# Shaping an antibody interface against PPT2

The starting design is an antibody Fv whose heavy and light chains both rest on a largely helical surface of human lysosomal thioesterase PPT2. Every structure and outcome here is computed, with nothing measured in a lab.

Target: SYKPVIVVHGLFDSSYSFRHLLEYINETHPGTVVTVLDLFDGRESLRPLWEQVQGFREAVVPIMAKAPQGVHLICYSQGGLVCRALLSVMDDHNVDSFISLSSPQMGQYGDTDYLKWLFPTSMRSNLYRICYSPWGQEFSICNYWHDPHHDDLYLNASSFLALINGERDHPNATVWRKNFLRVGHLVLIGGPDDGVITPWQSSFFGFYDANETVLEMEEQLVYLRDSFGLKTLLARGAIVRCPMAGISHTAWHSNRTLYETCIEPWLS

Starting design: VH: QVQLVQSGAEVKKPGSSVKVSCKASGGTFSSYAISWVRQAPGQGLEYLGYIIPIFGTANYNEKFKGRVTITADKSTSTAYMELSSLRSEDTAVYYCARVGYDSRGYEPFDYWGQGTMVTVSS VL: DVVMTQSPLSLPVTLGQPASISCRSSQSLVYSDGNTYLYWFQQRPGQSPRRLIYKVSNRDSGVPDRFSGSGSGTDFTLKISRVEAEDVGVYYCMQGTYWPYTFGQGTKLEIK

Predicted structure:
């Protein structure tokens, strides 16, 4: 039989968004137990990411305990950051495939659909002012906001992303790296037509330098220093990169071709 | 000139609700936080919560969670604080205050509203 | 919650004399960015609070230079070098490092 699948949603999202993904899994992997976690829905997805990690941890423990052969994670958008932190803080996780579905793994420097609706002129150049403050860090968007023109503020003020990426010293960094490295496969999914994740290469651990030129994963300091295990995973052949053009941010979990190409092979 | 103008004084019965408004002018409403702080007669200051209008949601002091709702209407540059299930100990002056930025950087509570007296009596 | 403890709670002062108000936090207020989000407010009788000092020691514009803030970690002080009649009111410290942000109890400054 197939390993259970746990699904974690993104910003302003809920478990309902994954109904098509559930259909695809049922068709290709009949009998698979799929749990779409119904936590921090809608506006609750703006709560601090460490709070979300704690809540999701409590929810996944019994699922993992019932599946000693392992589980798979499919984590969408902001949910991919929650899942990566989860894998770092859990010394007893049994995740085989961690499938990161268009997640801002190296951060976000672009307006969300929500921000574009409220502020048609670009807000990305000014958001650092509130985000890199205690008031702003109480909201999830600010926990992974990464302004390449204020990298010193990001490195010092980020309460989440700079820590789980090993960009700022933390007493648990060695343990977090060890825990994350227990994953069997890291499957990175995203594409140039996403329209929300900015740069879209953040889903593949790429990000802007100070000139807004994208440096790919292997050019990033966190990779070169192997801060949380990316270089080790790549050397093991455990990182799968699955870019796909023509998919908008809200369509990743409802595109059959994307599922068949990028997700299905990893649901053993 | 940044100004925060609050709605007028209210007298309420226990068990009812009150909604206080805070209209901002002279600045960028959506890019700063609007905080709500109260002061019971002869007492100190107590933080209820704040909203960052660009995110459209509020952060609440746990003491008041479940009774307080803070919202913002970007089109009118107005923040609102609603307190439900009123008790006599909710009698206080309610202030809104800005947490924003200027040429000196990020600066909390640089502007305060004039205060709104809410009296809860039977 | 971070507890902010002010001392004294009542401060009668002779005009022209110095005044000093202490504020102690239950834990360090140094944020991960290296800043200390400690603020001082003045509330004159019948008025809204007014910010005097931001981030420990920075005087707000329009605040007389007789007001100064100092301190680090958990211990902070507001000083008035020469108290004037207009300084009557209640002074509050506030921490903005850890949500929920909290105020001291207030120090009522009075002229003897």

Numbering runs sequentially along each chain rather than by an antibody scheme. Binder residues are marked heavy or light, and all others belong to PPT2.

The interface centers on PPT2's W135, which hydrogen-bonds with heavy Y47 and, through its backbone, with heavy Y50 and light Y101. CDR-H2 covers a hydrophobic patch around I130 and F139, while CDR-L1 reaches P134 and N156. Each candidate mutates the working design, the best so far, and is compared with it.

## The rim of the interface

Candidate 1 pairs heavy A58T with light Y98H and is predicted to impair binding severely. Heavy A58 only grazes F139, and light Y98 has no lasting contact. The mutant cannot be placed reliably on PPT2, so no new contacts explain the loss.

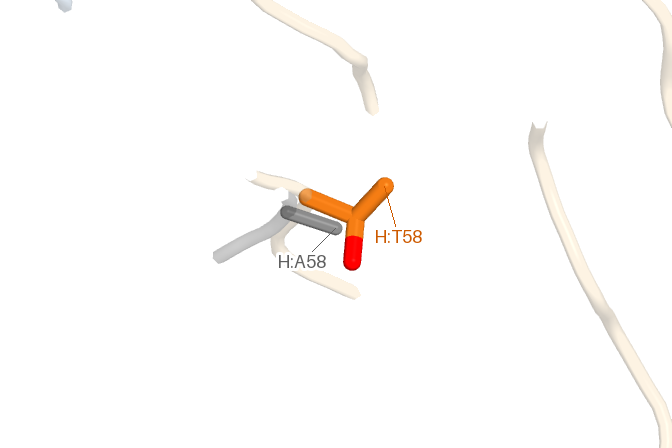
Heavy A58T, with the old side chain gray and the new one orange; target residues, blue in close-ups, are too distant to appear. Each close-up shows one of several predicted models, with close polar atoms joined by dashes; a bond that most other predictions lack is treated as absent in the text.

Candidate 2 combines heavy R104Y, light S32T and light Y98H, and performs about like the working design in silico. Light T32 loses the serine's hydrogen bond to the N156 backbone, suggesting that this bond is dispensable. The other two positions stay clear of PPT2.

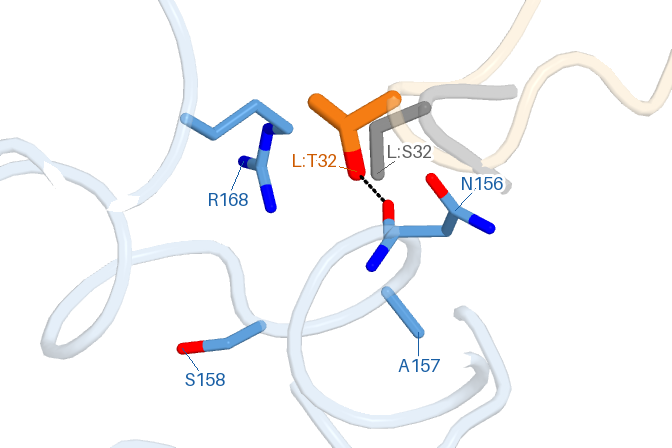
Light S32T beside target N156, A157, S158 and R168.

Candidate 3, heavy S31Y with light Y98H, leaves predicted binding essentially unchanged. The serine brushes M123 and I130, whereas the tyrosine lies against M123 and N126 without evident benefit. With light Y98H now tolerated twice, heavy A58T is the likelier cause of the first loss, perhaps because a branched side chain fits poorly there. The starting design remains the working design.

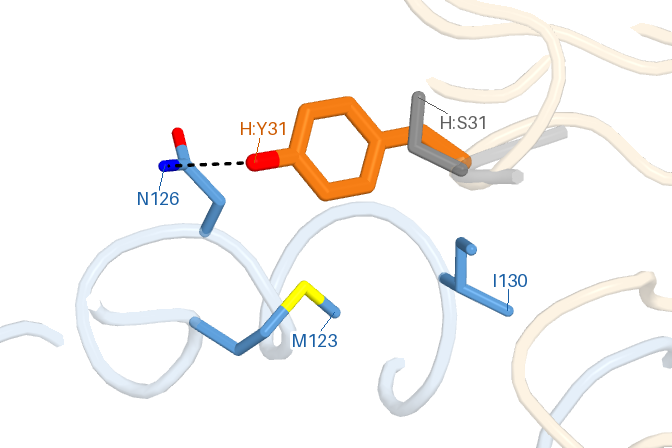
Heavy S31Y with target M123, N126 and I130.

## Around W135, E138 and F139

Candidate 4 carries heavy N59R, light Y98T and light Y101F, and outperforms the working design in silico. Where the asparagine skims E138 and F139, heavy R59 packs against both and P48, and forms salt bridges with E51 and E138 despite the nearby positive R47. Light F101 gives up hydrogen bonds to the P134 and W135 backbone but keeps its ring against both residues. Light 98 still makes no steady contact. All three mutations are carried forward.

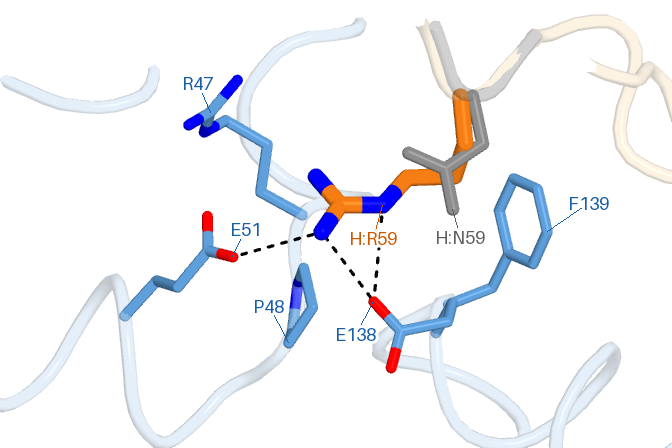
Heavy N59R among target R47, P48, E51, E138 and F139.

Candidate 5 is the reversion heavy R59N, and predicted binding hardly moves. The asparagine touches E138 without either salt bridge, while heavy E62 picks up one with R47. The arginine thus appears unnecessary for the previous gain, which may owe more to the light-chain mutations. The working design keeps heavy R59.

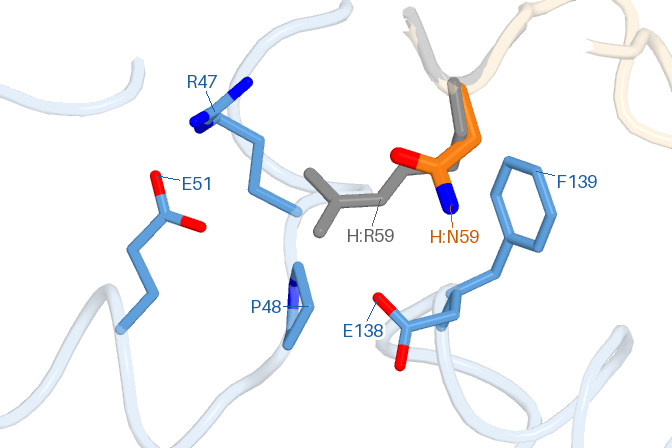
Heavy R59N among target R47, P48, E51, E138 and F139.

Candidate 6, with heavy T57Q and heavy G100S, roughly ties in silico. Glutamine rests on L46 and F139 as threonine does, and heavy 100 makes no steady contact either way. Neither mutation is adopted.

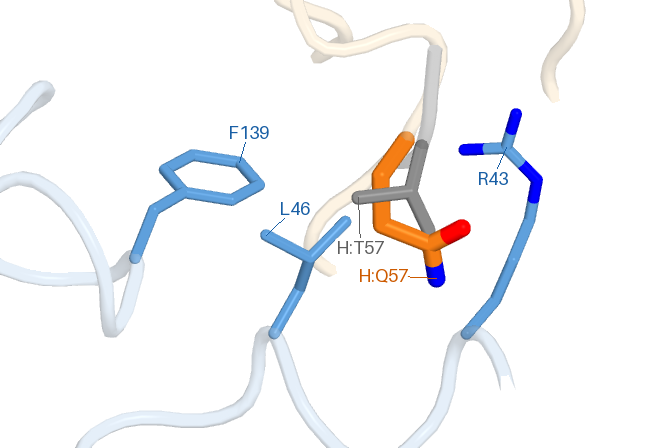
Heavy T57Q near target R43, L46 and F139.

Candidate 7 brings together heavy Y50L, heavy T57Y and light W99R, and underperforms by a wide margin in silico. Heavy L50 still meets F139 but loses both the packing and the backbone hydrogen bond with W135. Heavy Y57 extends to R43, E44 and R47, hydrogen-bonding with E44, and light R99 adds a salt bridge to its contact with E138. Plausibly these additions cannot repay a looser hold on W135, though no mutation is isolated. The set is dropped.

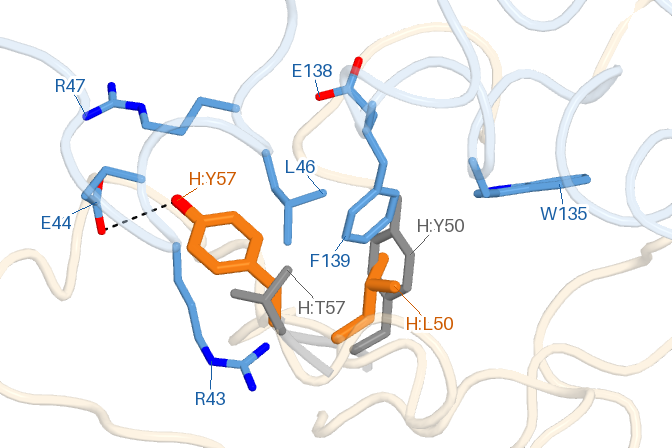
Heavy T57Y and heavy Y50L with target R43, E44, L46, R47, W135, E138 and F139.

## CDR-H1 and the light-chain loops

Candidate 8, heavy S31D alone, is predicted to improve binding slightly. The serine lies against I130 in the working design, whereas the aspartate has no steady partner, so the contacts do not explain the gain. Heavy D31 joins the working design.

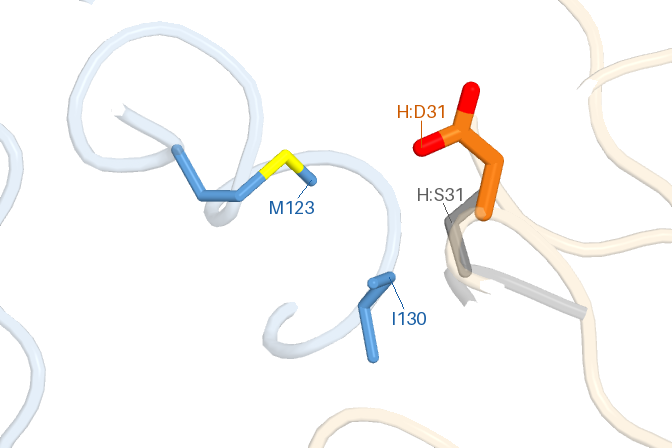
Heavy S31D near target M123 and I130.

Candidate 9 makes heavy R59K, heavy Y101D, heavy S103I, light S32Q and light D33L, with little net effect on predicted binding. Lysine preserves the salt bridges to E51 and E138. Heavy D101 loses the tyrosine's contact with R129, and heavy 103 stays off the target. Light Q32 trades a hydrogen bond with N156 for one with R168, while light L33 loses its backbone bond to N156. These contacts may be minor, or gains may offset losses. The working design stands.

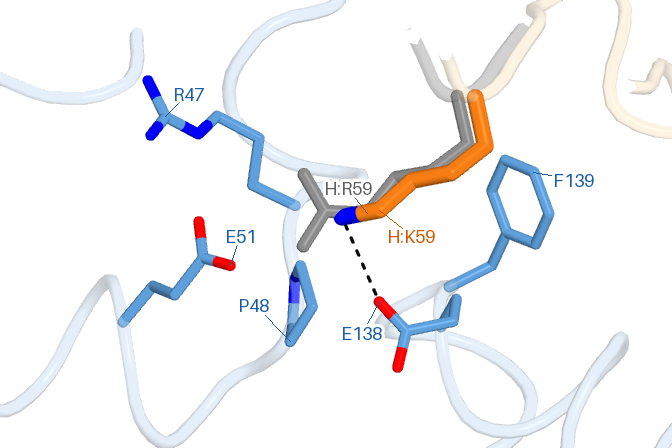
Heavy R59K with target R47, P48, E51, E138 and F139.

Candidate 10 introduces heavy Y50S, heavy A58V, light S32E, light W99Y and light F101V, and is predicted to impair binding greatly. No trustworthy pose emerges, so only the old contacts offer clues. Two rings that hold W135, heavy Y50 and light F101, disappear, heavy 58 again becomes branched, and the light residues meeting N156 and E138 change. Any of these could contribute, and none is kept.

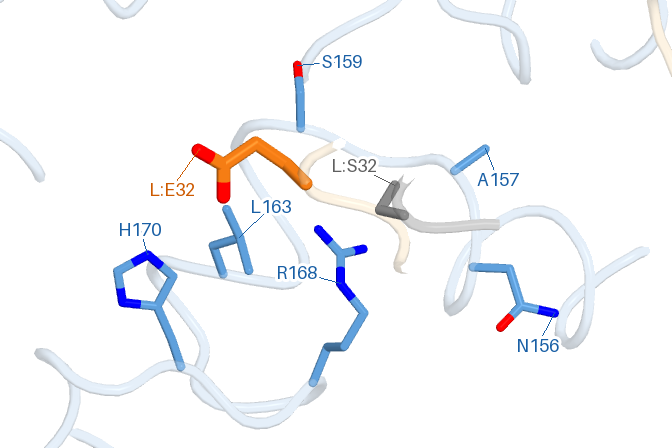
Light S32E with target N156, A157, S159, L163, R168 and H170.

## CDR-H3 and the surroundings of W135

Candidate 11 combines heavy T57A, E62Q, V99G, G100S and R104T, all on the one chain, and outperforms the working design in silico. Heavy A57 retains contact with L46 and F139 using only a methyl group. Heavy Q62 loses a glancing contact with R47, heavy G99 gives up the valine's packing against W135, and heavy 100 and heavy 104 remain without steady partners. Although heavy R59 gains contact with F139, the contacts offer no clear explanation. All five mutations enter the working design, with credit undivided.

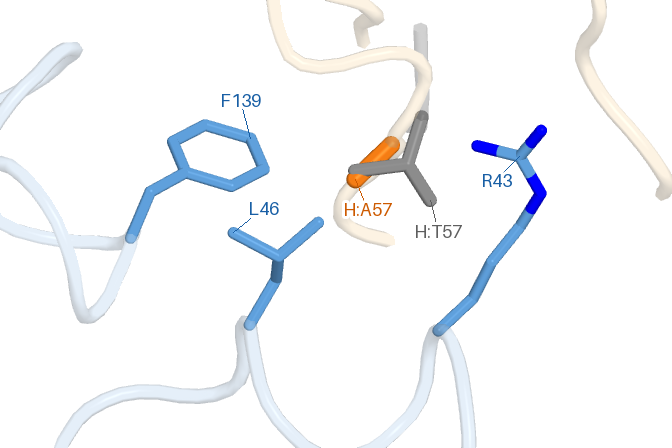
Heavy T57A beside target R43, L46 and F139.

Candidate 12, light D33V with light F101I, underperforms in silico. Light V33 keeps a backbone hydrogen bond to N156 but no longer packs against N156 and A157. Light I101 touches W135 but loses P134, and W135 also loses its hydrogen bond with heavy Y47 and its contact with light M94. A flat ring at light 101 may seat this region better than a branched side chain, though either mutation could be responsible. Both are discarded.

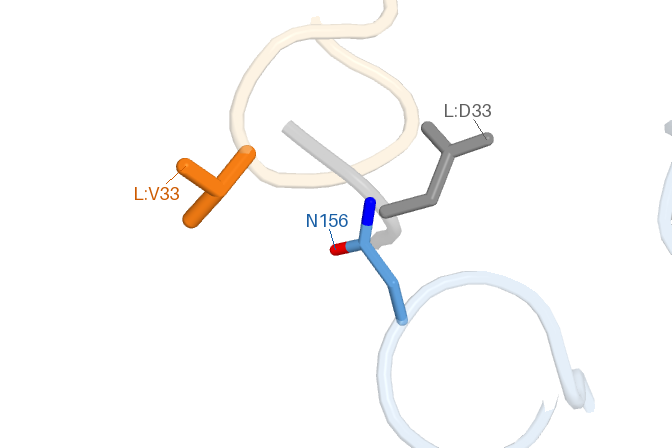
Light D33V near target N156, with the old binder laid onto the new pose.

## CDR-H2 beside R43 and L46

With heavy A57G and light T98K, candidate 13 comes out about level in silico. Glycine leaves only faint contact with L46 and F139, suggesting that the alanine's packing contributes little. Light 98 again finds no steady partner, and the working design is unchanged.

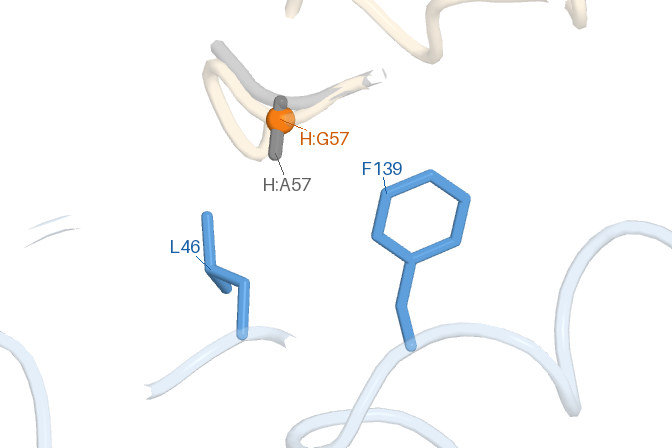
Heavy A57G beside target L46 and F139.

Candidate 14, heavy G56D, makes no appreciable difference to predicted binding. The glycine's backbone hydrogen bond to R43 gives way to packing and a salt bridge with the same arginine, apparently an even trade. The glycine stays.

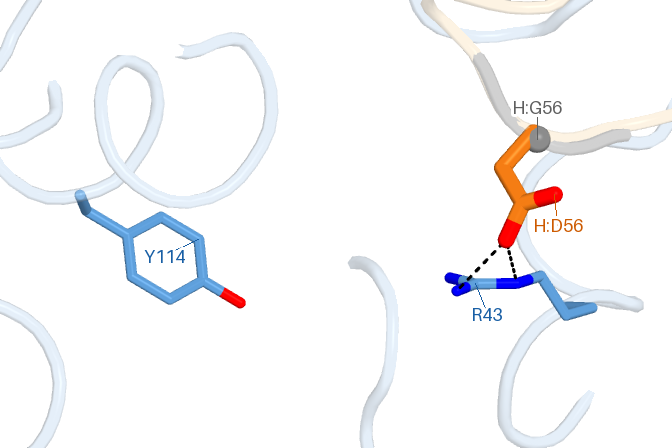
Heavy G56D with target R43 and Y114.

## The whole interface

The best design is candidate 11, which far outperforms the starting design in silico. Its heavy chain carries S31D, T57A, N59R, E62Q, V99G, G100S and R104T, and its light chain carries Y98T and Y101F.

Final design: VH: QVQLVQSGAEVKKPGSSVKVSCKASGGTFSDYAISWVRQAPGQGLEYLGYIIPIFGAARYNQKFKGRVTITADKSTSTAYMELSSLRSEDTAVYYCARGSYDSTGYEPFDYWGQGTMVTVSS VL: DVVMTQSPLSLPVTLGQPASISCRSSQSLVYSDGNTYLYWFQQRPGQSPRRLIYKVSNRDSGVPDRFSGSGSGTDFTLKISRVEAEDVGVYYCMQGTTWPFTFGQGTKLEIK

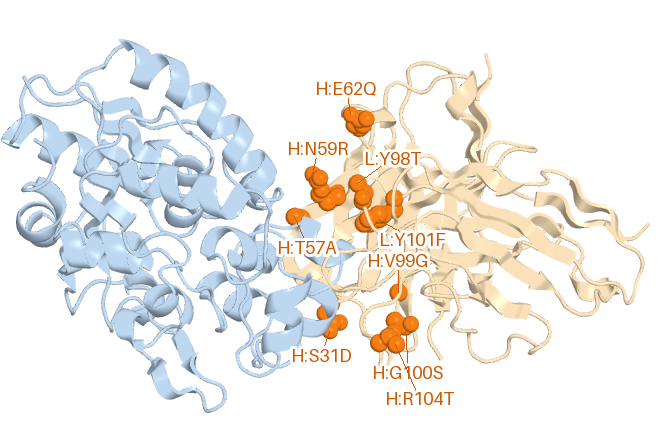
The final complex, with PPT2 pale blue, the binder pale orange and side chains that differ from the start as orange spheres.

The predictions favor an aromatic enclosure for P134 and W135, built from heavy Y47, heavy Y50, heavy Y106 and light F101, with light Y31 and light Y37 alongside. Light 101 does well without a hydroxyl. Next to this core, hydrophobic heavy I52 and heavy F55 cover the F139 patch, although no candidate tests them.

At the edges, the favored design matches charges: heavy R59 pairs with E51 and E138, and in the final model heavy D31 pairs with R129, a possible reason for its small benefit. Yet asparagine serves about as well at heavy 59, heavy 57 accepts small or medium side chains, and extra contacts at the rim do not reliably improve predicted binding.

The predictions disfavor removing the rings at heavy 50 and light 101, or placing a branched side chain at heavy 58, though each warning is inferred from mutations made in combination.